Tuning a minibinder against a CPXCG motif-containing cysteine-rich protein

Target sequence: MNEREICRVCGYISDIPIWDDFGDAIIDEDCSCCGVQWGVQDTSLEEIRRRRSIWLENGGGWVWPAIEPEDWDPTEQLVNIPKKFR

Starting minibinder sequence: DFLSFLSERDRRRVERRAEKNPGAYSEFERETEGMSKEEVIELAKEKMEEIRKEEGYDRKLWNFYSFILKVLLSN

Here is the predicted structure of the unmutated complex.
Amino acid sequence: MNEREICRVCGYISDIPIWDDFGDAIIDEDCSCCGVQWGVQDTSLEEIRRRRSIWLENGGGWVWPAIEPEDWDPTEQLVNIPKKFR
Amino acid sequence: DFLSFLSERDRRRVERRAEKNPGAYSEFERETEGMSKEEVIELAKEKMEEIRKEEGYDRKLWNFYSFILKVLLSN
């Protein structure tokens, strides 16, 4: 699994790299699942954990319900988060 | 082509994804030729359903189509 393609907040697996080799965001987009703005709202472990907690408190769903998988369980995706961002 | 339904910004975002998924993009572009926006939306949903039926489904390919669906619904 390529860490550069993974949302650090929710474990969403992007179909393109989010992060470069230096750990900086290389796309100016929001995560389709948790809504975090990559490279802006996830720049420290404290912010990552705060955003994750809010997202989970709200049910761990997708900010775009029309693309949320049927019978969605956020724990399936949390396992993708690299250990250093957990 | 379905890119004509999208803003210039969203078109470029889809094209960036096409570079990483050239086979899937080329197939989708061919399949959607002549379709209305609503027909393209429904086809994207069908692709996502097909992918998810498999155990351990290809999340990257699923998210390629989920992104296309998201931008279509936003335009």

The target was a CPXCG motif-containing cysteine-rich protein from the Bacteroidota/Chlorobiota group, possibly a single domain of it. The site was made mostly of loops, with A66 and I67 in a helix. It mixed acidic residues, such as E5, D15 and E29, with nonpolar ones, such as I13, I16, W64, I67 and P69. The 75-residue binder met this surface mainly through helices 1 and 4, with some help from helix 3.

All structures and binding effects described here came from a model, and none is an experimental result. Each step mutated the best design so far and was compared with it.

Step 1. R13Y was predicted to impair binding. In helix 1 of the binder, R13 had rested against the target's E29 and formed a salt bridge with it. Tyrosine can donate a hydrogen bond but has no positive charge to offer a carboxylate, so losing that pairing was a plausible cause. The variant could not be placed on the target with confidence, and the starting design was kept.

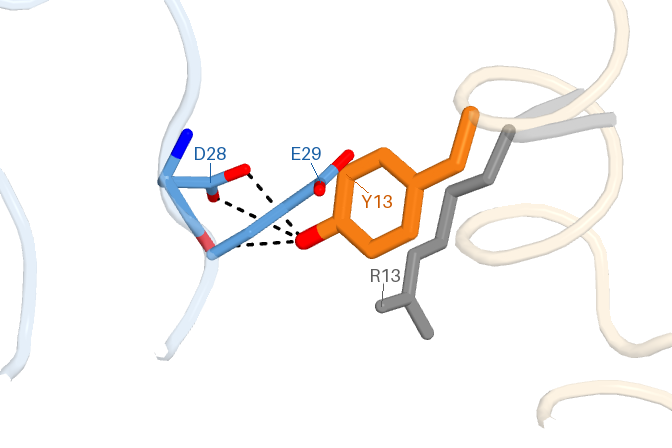
R13Y beside target residues D28 and E29, with the old side chain in gray, the new one in orange and the target's residues in blue. In every panel, a dashed line is a polar contact in that particular model; the text follows the consensus of the predictions, so the two can differ.

Step 2. With S66A, in helix 4, the prediction was for impaired binding. Alanine touched the target's I67 just as serine had, while the binder's K60 lost its packing against target I13. Removing the hydroxyl may have subtly changed how the helix sat, though the contacts at position 66 itself gave no explanation. Serine stayed.

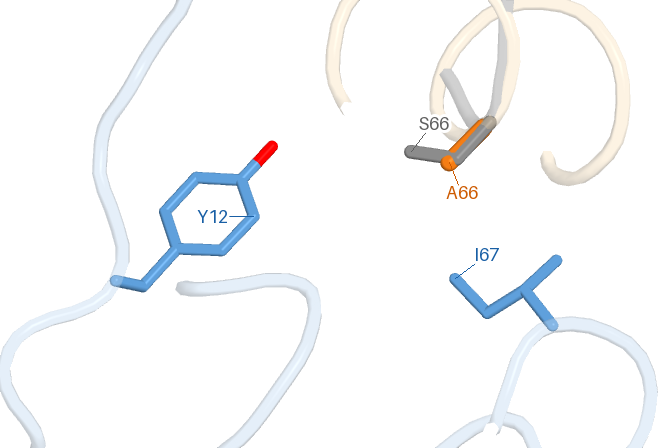
S66A shown with the target's Y12 and I67.

Step 3. R17F was predicted to impair binding severely. This helix 1 arginine had lain against the target's D15 and I16 and made salt bridges with D15 and E29. Phenylalanine could in principle cover an isoleucine, but it has nothing to pair with acidic side chains, which probably accounted for the damage. No reliable pose emerged, and the mutation was dropped.

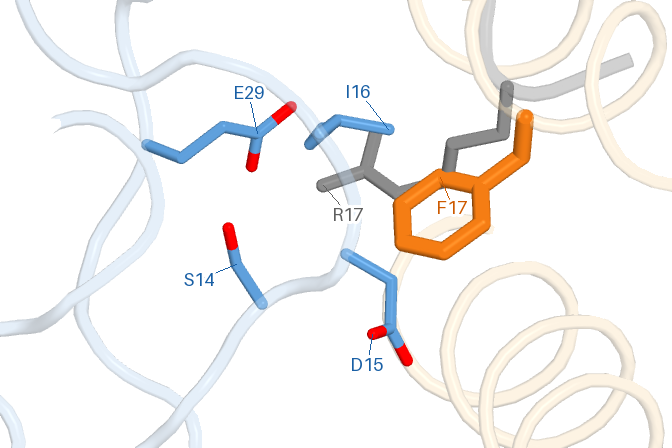
R17F with target residues S14, D15, I16 and E29.

Step 4. R17Y also led to a large predicted impairment of binding, and it was set aside. The variant's position on the target was too uncertain to read new contacts from. A hydroxyl on the ring was apparently a poor substitute for the charged group that had engaged the target's D15 and E29.

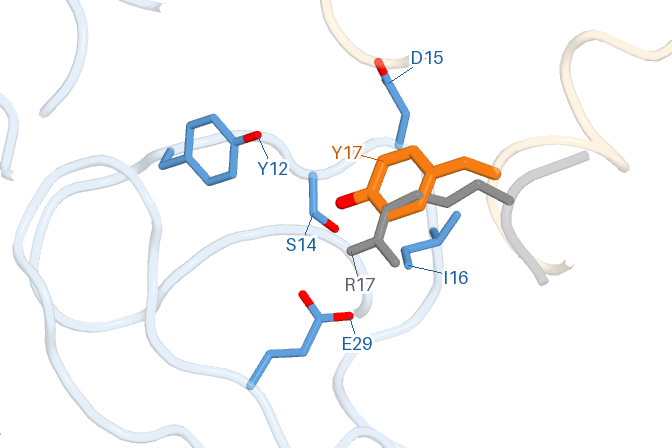
R17Y among the target's Y12, S14, D15, I16 and E29.

Step 5. The pair R13I/K70Y was predicted to impair binding greatly. Binder R13 had paired with target E29, while K70, in helix 4, had hydrogen-bonded to target S32 and lain against W64. The mutations removed positive charge from separate parts of an interface facing an acidic protein. With both changed at once and no trustworthy pose, the blame could not be divided between them. Neither was kept.

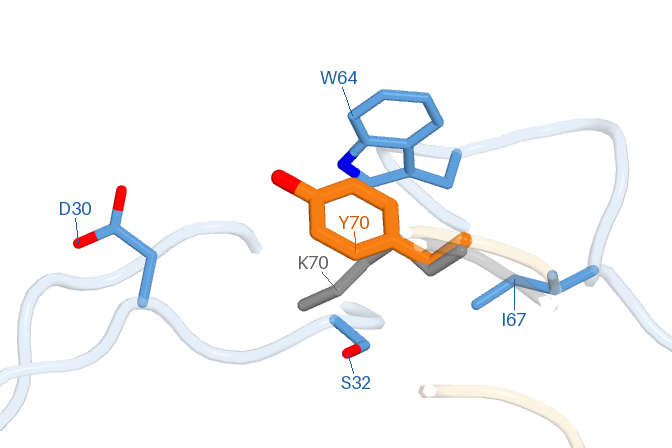
K70Y near target residues D30, S32, W64 and I67, with the variant laid onto the earlier design's pose.

Step 6. R17K was predicted to impair binding sharply, and the model could not settle on a pose. Lysine keeps the positive charge, so charge alone did not seem to satisfy this position. Arginine is longer and ends in a flat guanidinium group that donates hydrogen bonds in several directions. That shape may have been what let it reach both D15 and E29 on the target. R17 was retained.

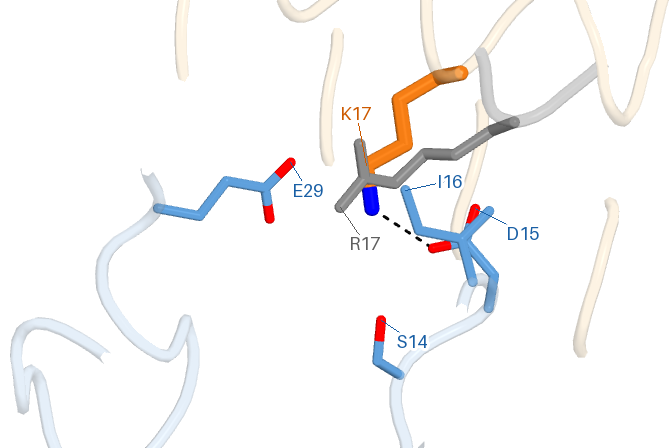
R17K next to the target's S14, D15, I16 and E29.

Step 7. For R17M, the model predicted heavily impaired binding, again without a dependable pose. Methionine resembles the long, flexible stem of arginine and might have preserved the packing on target I16, but it cannot form salt bridges. The result suggested that the stem was not enough without the guanidinium tip. The starting design remained the best so far.

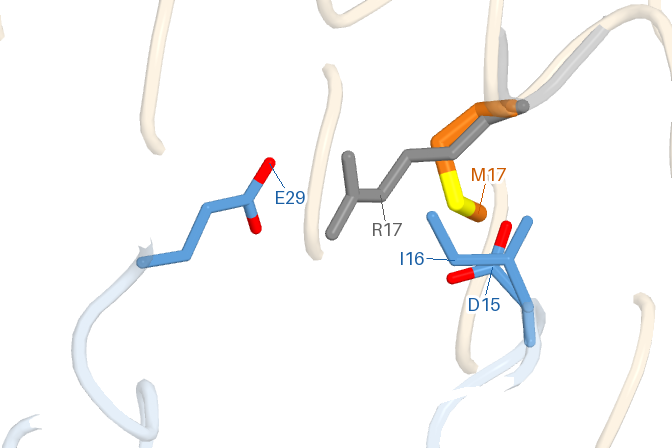
R17M with target residues D15, I16 and E29, the variant laid onto the earlier design's pose.

Step 8. R52I, in helix 3, was predicted to impair binding. Arginine had leaned on the target's P69 and hydrogen-bonded to the backbone of E70. Isoleucine kept the proline contact, but its side chain has no donor for that bond. Elsewhere, the binder's N21 lost its hydrogen bond to target D15. The missing polar contacts likely outweighed any benefit of a greasier side chain, and the mutation was discarded.

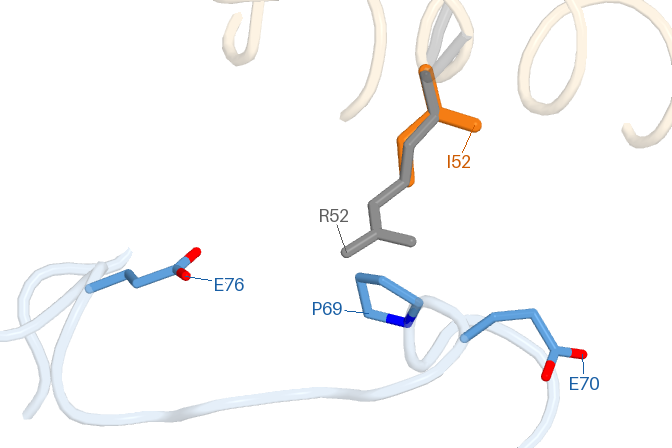
R52I alongside the target's P69, E70 and E76.

Step 9. W62Y, in helix 4, was predicted to improve binding substantially. The binder's tryptophan had packed against the target's own W62 and against P69. Tyrosine gave up the tryptophan contact, stayed on P69 and added a hydrogen bond to the backbone of target I67. Aromatic rings sit well against proline, and this one probably gained by combining that packing with a hydroxyl able to reach the main chain. The variant became the best design so far.

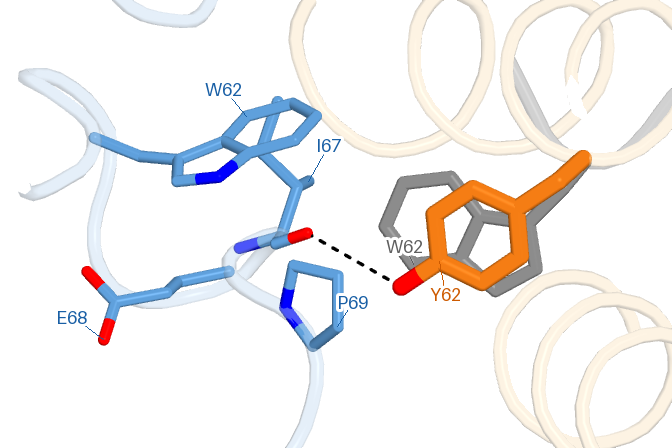
W62Y with target residues W62, I67, E68 and P69.

Step 10. K70Y, now made alone on the design carrying Y62, was predicted to impair binding strongly. The tyrosine touched more of the target than lysine had, spreading over S32, V63, W64 and I67, and the binder's L73 gained contact with W64. However, the hydrogen bond to S32 disappeared along with the positive charge, and binder K60 no longer packed on target E5. The extra nonpolar contact apparently could not make up for these losses, so lysine stayed.

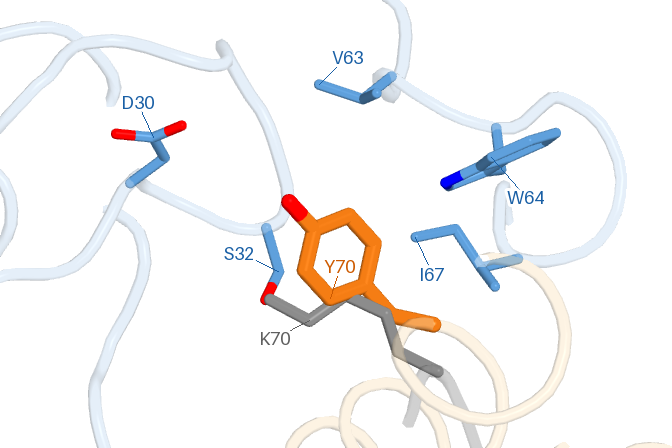
K70Y shown with the target's D30, S32, V63, W64 and I67.

Step 11. A large impairment of binding was predicted for R17E. It put a negative charge where arginine had paired with the target's D15 and E29, presumably turning attraction into repulsion. The model found no convincing placement for the variant, and it was not carried forward.

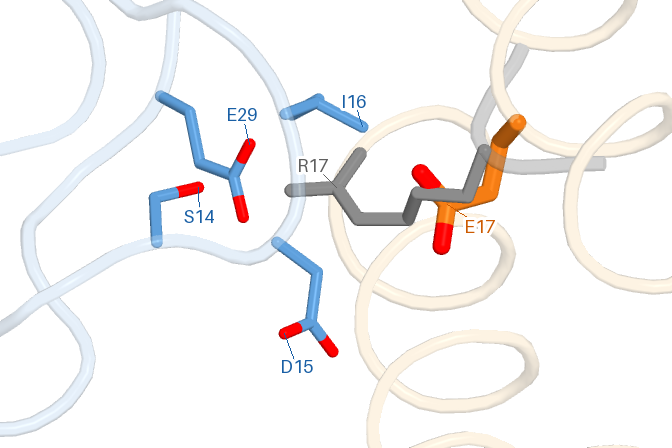
R17E beside target residues S14, D15, I16 and E29.

Step 12. R17Y, this time in the presence of Y62, was again predicted to impair binding severely, and its pose was unresolved. The gain in helix 4 did not appear to compensate for removing arginine's salt bridges to target D15 and E29. The design with W62Y alone remained the best so far.

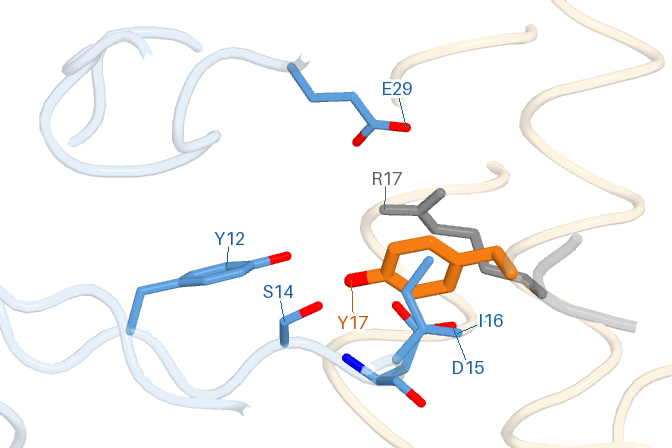
R17Y with the target's Y12, S14, D15, I16 and E29, the variant laid onto the earlier design's pose.

Step 13. F67Y, in helix 4, was predicted to impair binding. Phenylalanine had only grazed the target's E29, and tyrosine brushed E29 and S32 without gaining a hydrogen bond. Elsewhere, binder R13 picked up a hydrogen bond to the backbone of target D28, while K60 lost its packing on target E5. A hydroxyl with no partner may have been a liability, but these mixed changes did not clearly explain the result. Phenylalanine was kept.

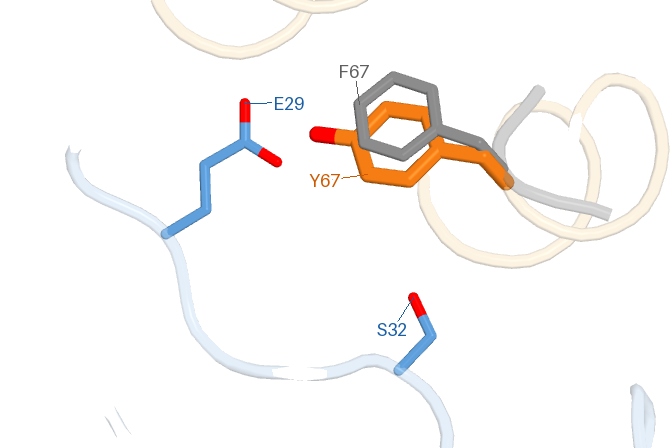
F67Y near target residues E29 and S32.

Step 14. The prediction for L69T, also in helix 4, was impaired binding. Both side chains touched the target's I67, though binder K60 again lost its packing on target E5. Threonine is smaller, more polar and less at home in a helix than leucine, so it probably made a poorer partner for the isoleucine. The mutation was dropped.

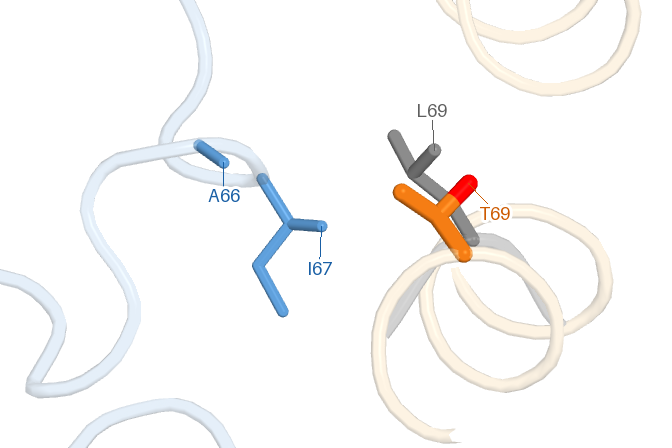
L69T with the target's A66 and I67.

Step 15. K20Y was predicted to improve binding. At the end of helix 1, lysine had lain against the target's I16 without forming a salt bridge. Tyrosine kept that contact and extended it to P17, and the binder's R16 gained a hydrogen bond to the backbone of target I26. A broad ring likely suited this nonpolar patch better, and no charge pairing had to be sacrificed. Y20 joined Y62 in the best design so far.

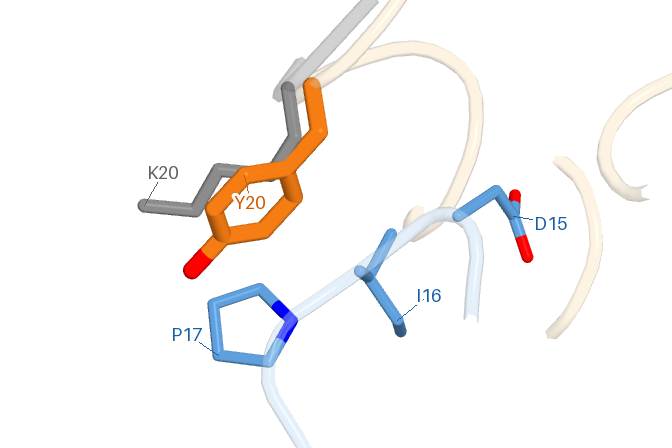
K20Y alongside target residues D15, I16 and P17.

Step 16. Together, M35L/R59V were predicted to improve binding. Binder position 35 sat in a loop and had no lasting contact with the target as either methionine or leucine. In helix 4, valine preserved R59's packing on target I13 but gave up its salt bridge with E76. Binder F67 also settled against target E29, while R52 lost some packing on target E70. A compact nonpolar side chain may suit I13, but neither mutation was tried alone, so neither could claim the gain. Both were kept.

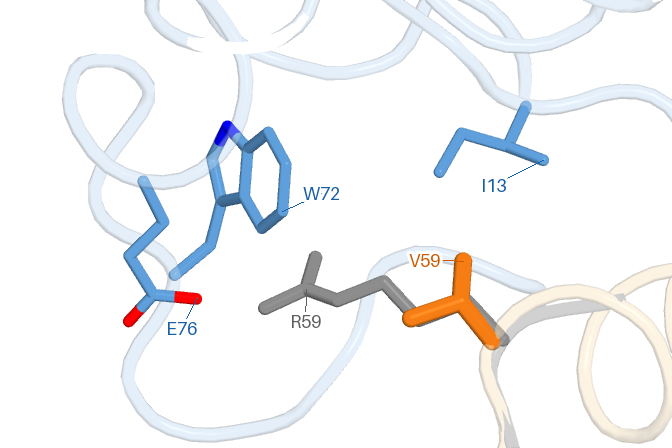
R59V with the target's I13, W72 and E76.

The best design overall carried K20Y/M35L/R59V/W62Y. It was predicted to bind far better than the starting design, and its interface was modelled with confidence.

Final minibinder sequence: DFLSFLSERDRRRVERRAEYNPGAYSEFERETEGLSKEEVIELAKEKMEEIRKEEGYDVKLYNFYSFILKVLLSN

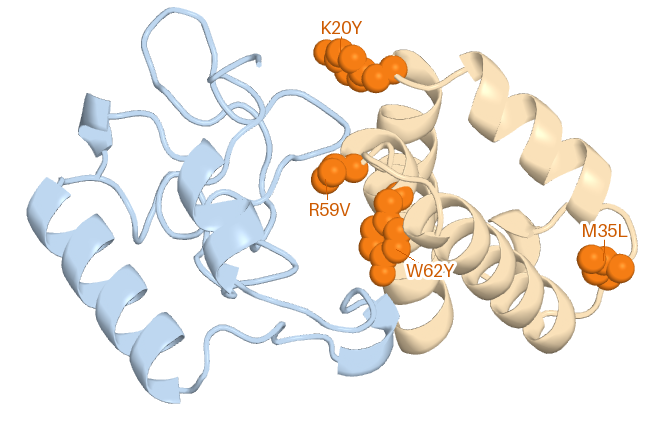
The whole final complex, with the target in pale blue, the binder in pale orange and the side chains that differ from the start as orange spheres.

For this target, the predictions favor arginines in helix 1 facing the acidic loops. Binder R17 was the clearest requirement, since aromatic, aliphatic and acidic replacements all fared far worse, as did lysine. In the final model it paired with target D15 and lay against I16, while R13 paired with E29. They also favor side chains that can make the modelled hydrogen bonds: R52 to the backbone of target E70, and K70 to target S32.

Tyrosine was favored where its ring could rest on a target proline, with binder Y20 on P17 and I16, and Y62 on P69 while bonding to the backbone of I67. Target I67 was covered by binder M48, S66 and L69, and the predictions preferred serine to alanine at 66 and leucine to threonine at 69. Phenylalanine was preferred to tyrosine at binder position 67. Binder R16, N21, K60, N63 and F64 also contacted the target but were never varied.

The main thing the predictions argue against is trading a well-placed salt bridge or hydrogen bond for nonpolar bulk, even when the new residue touches more of the target. Not every charge was needed, though: the salt bridge from binder R59 to target E76 was lost in a design that improved.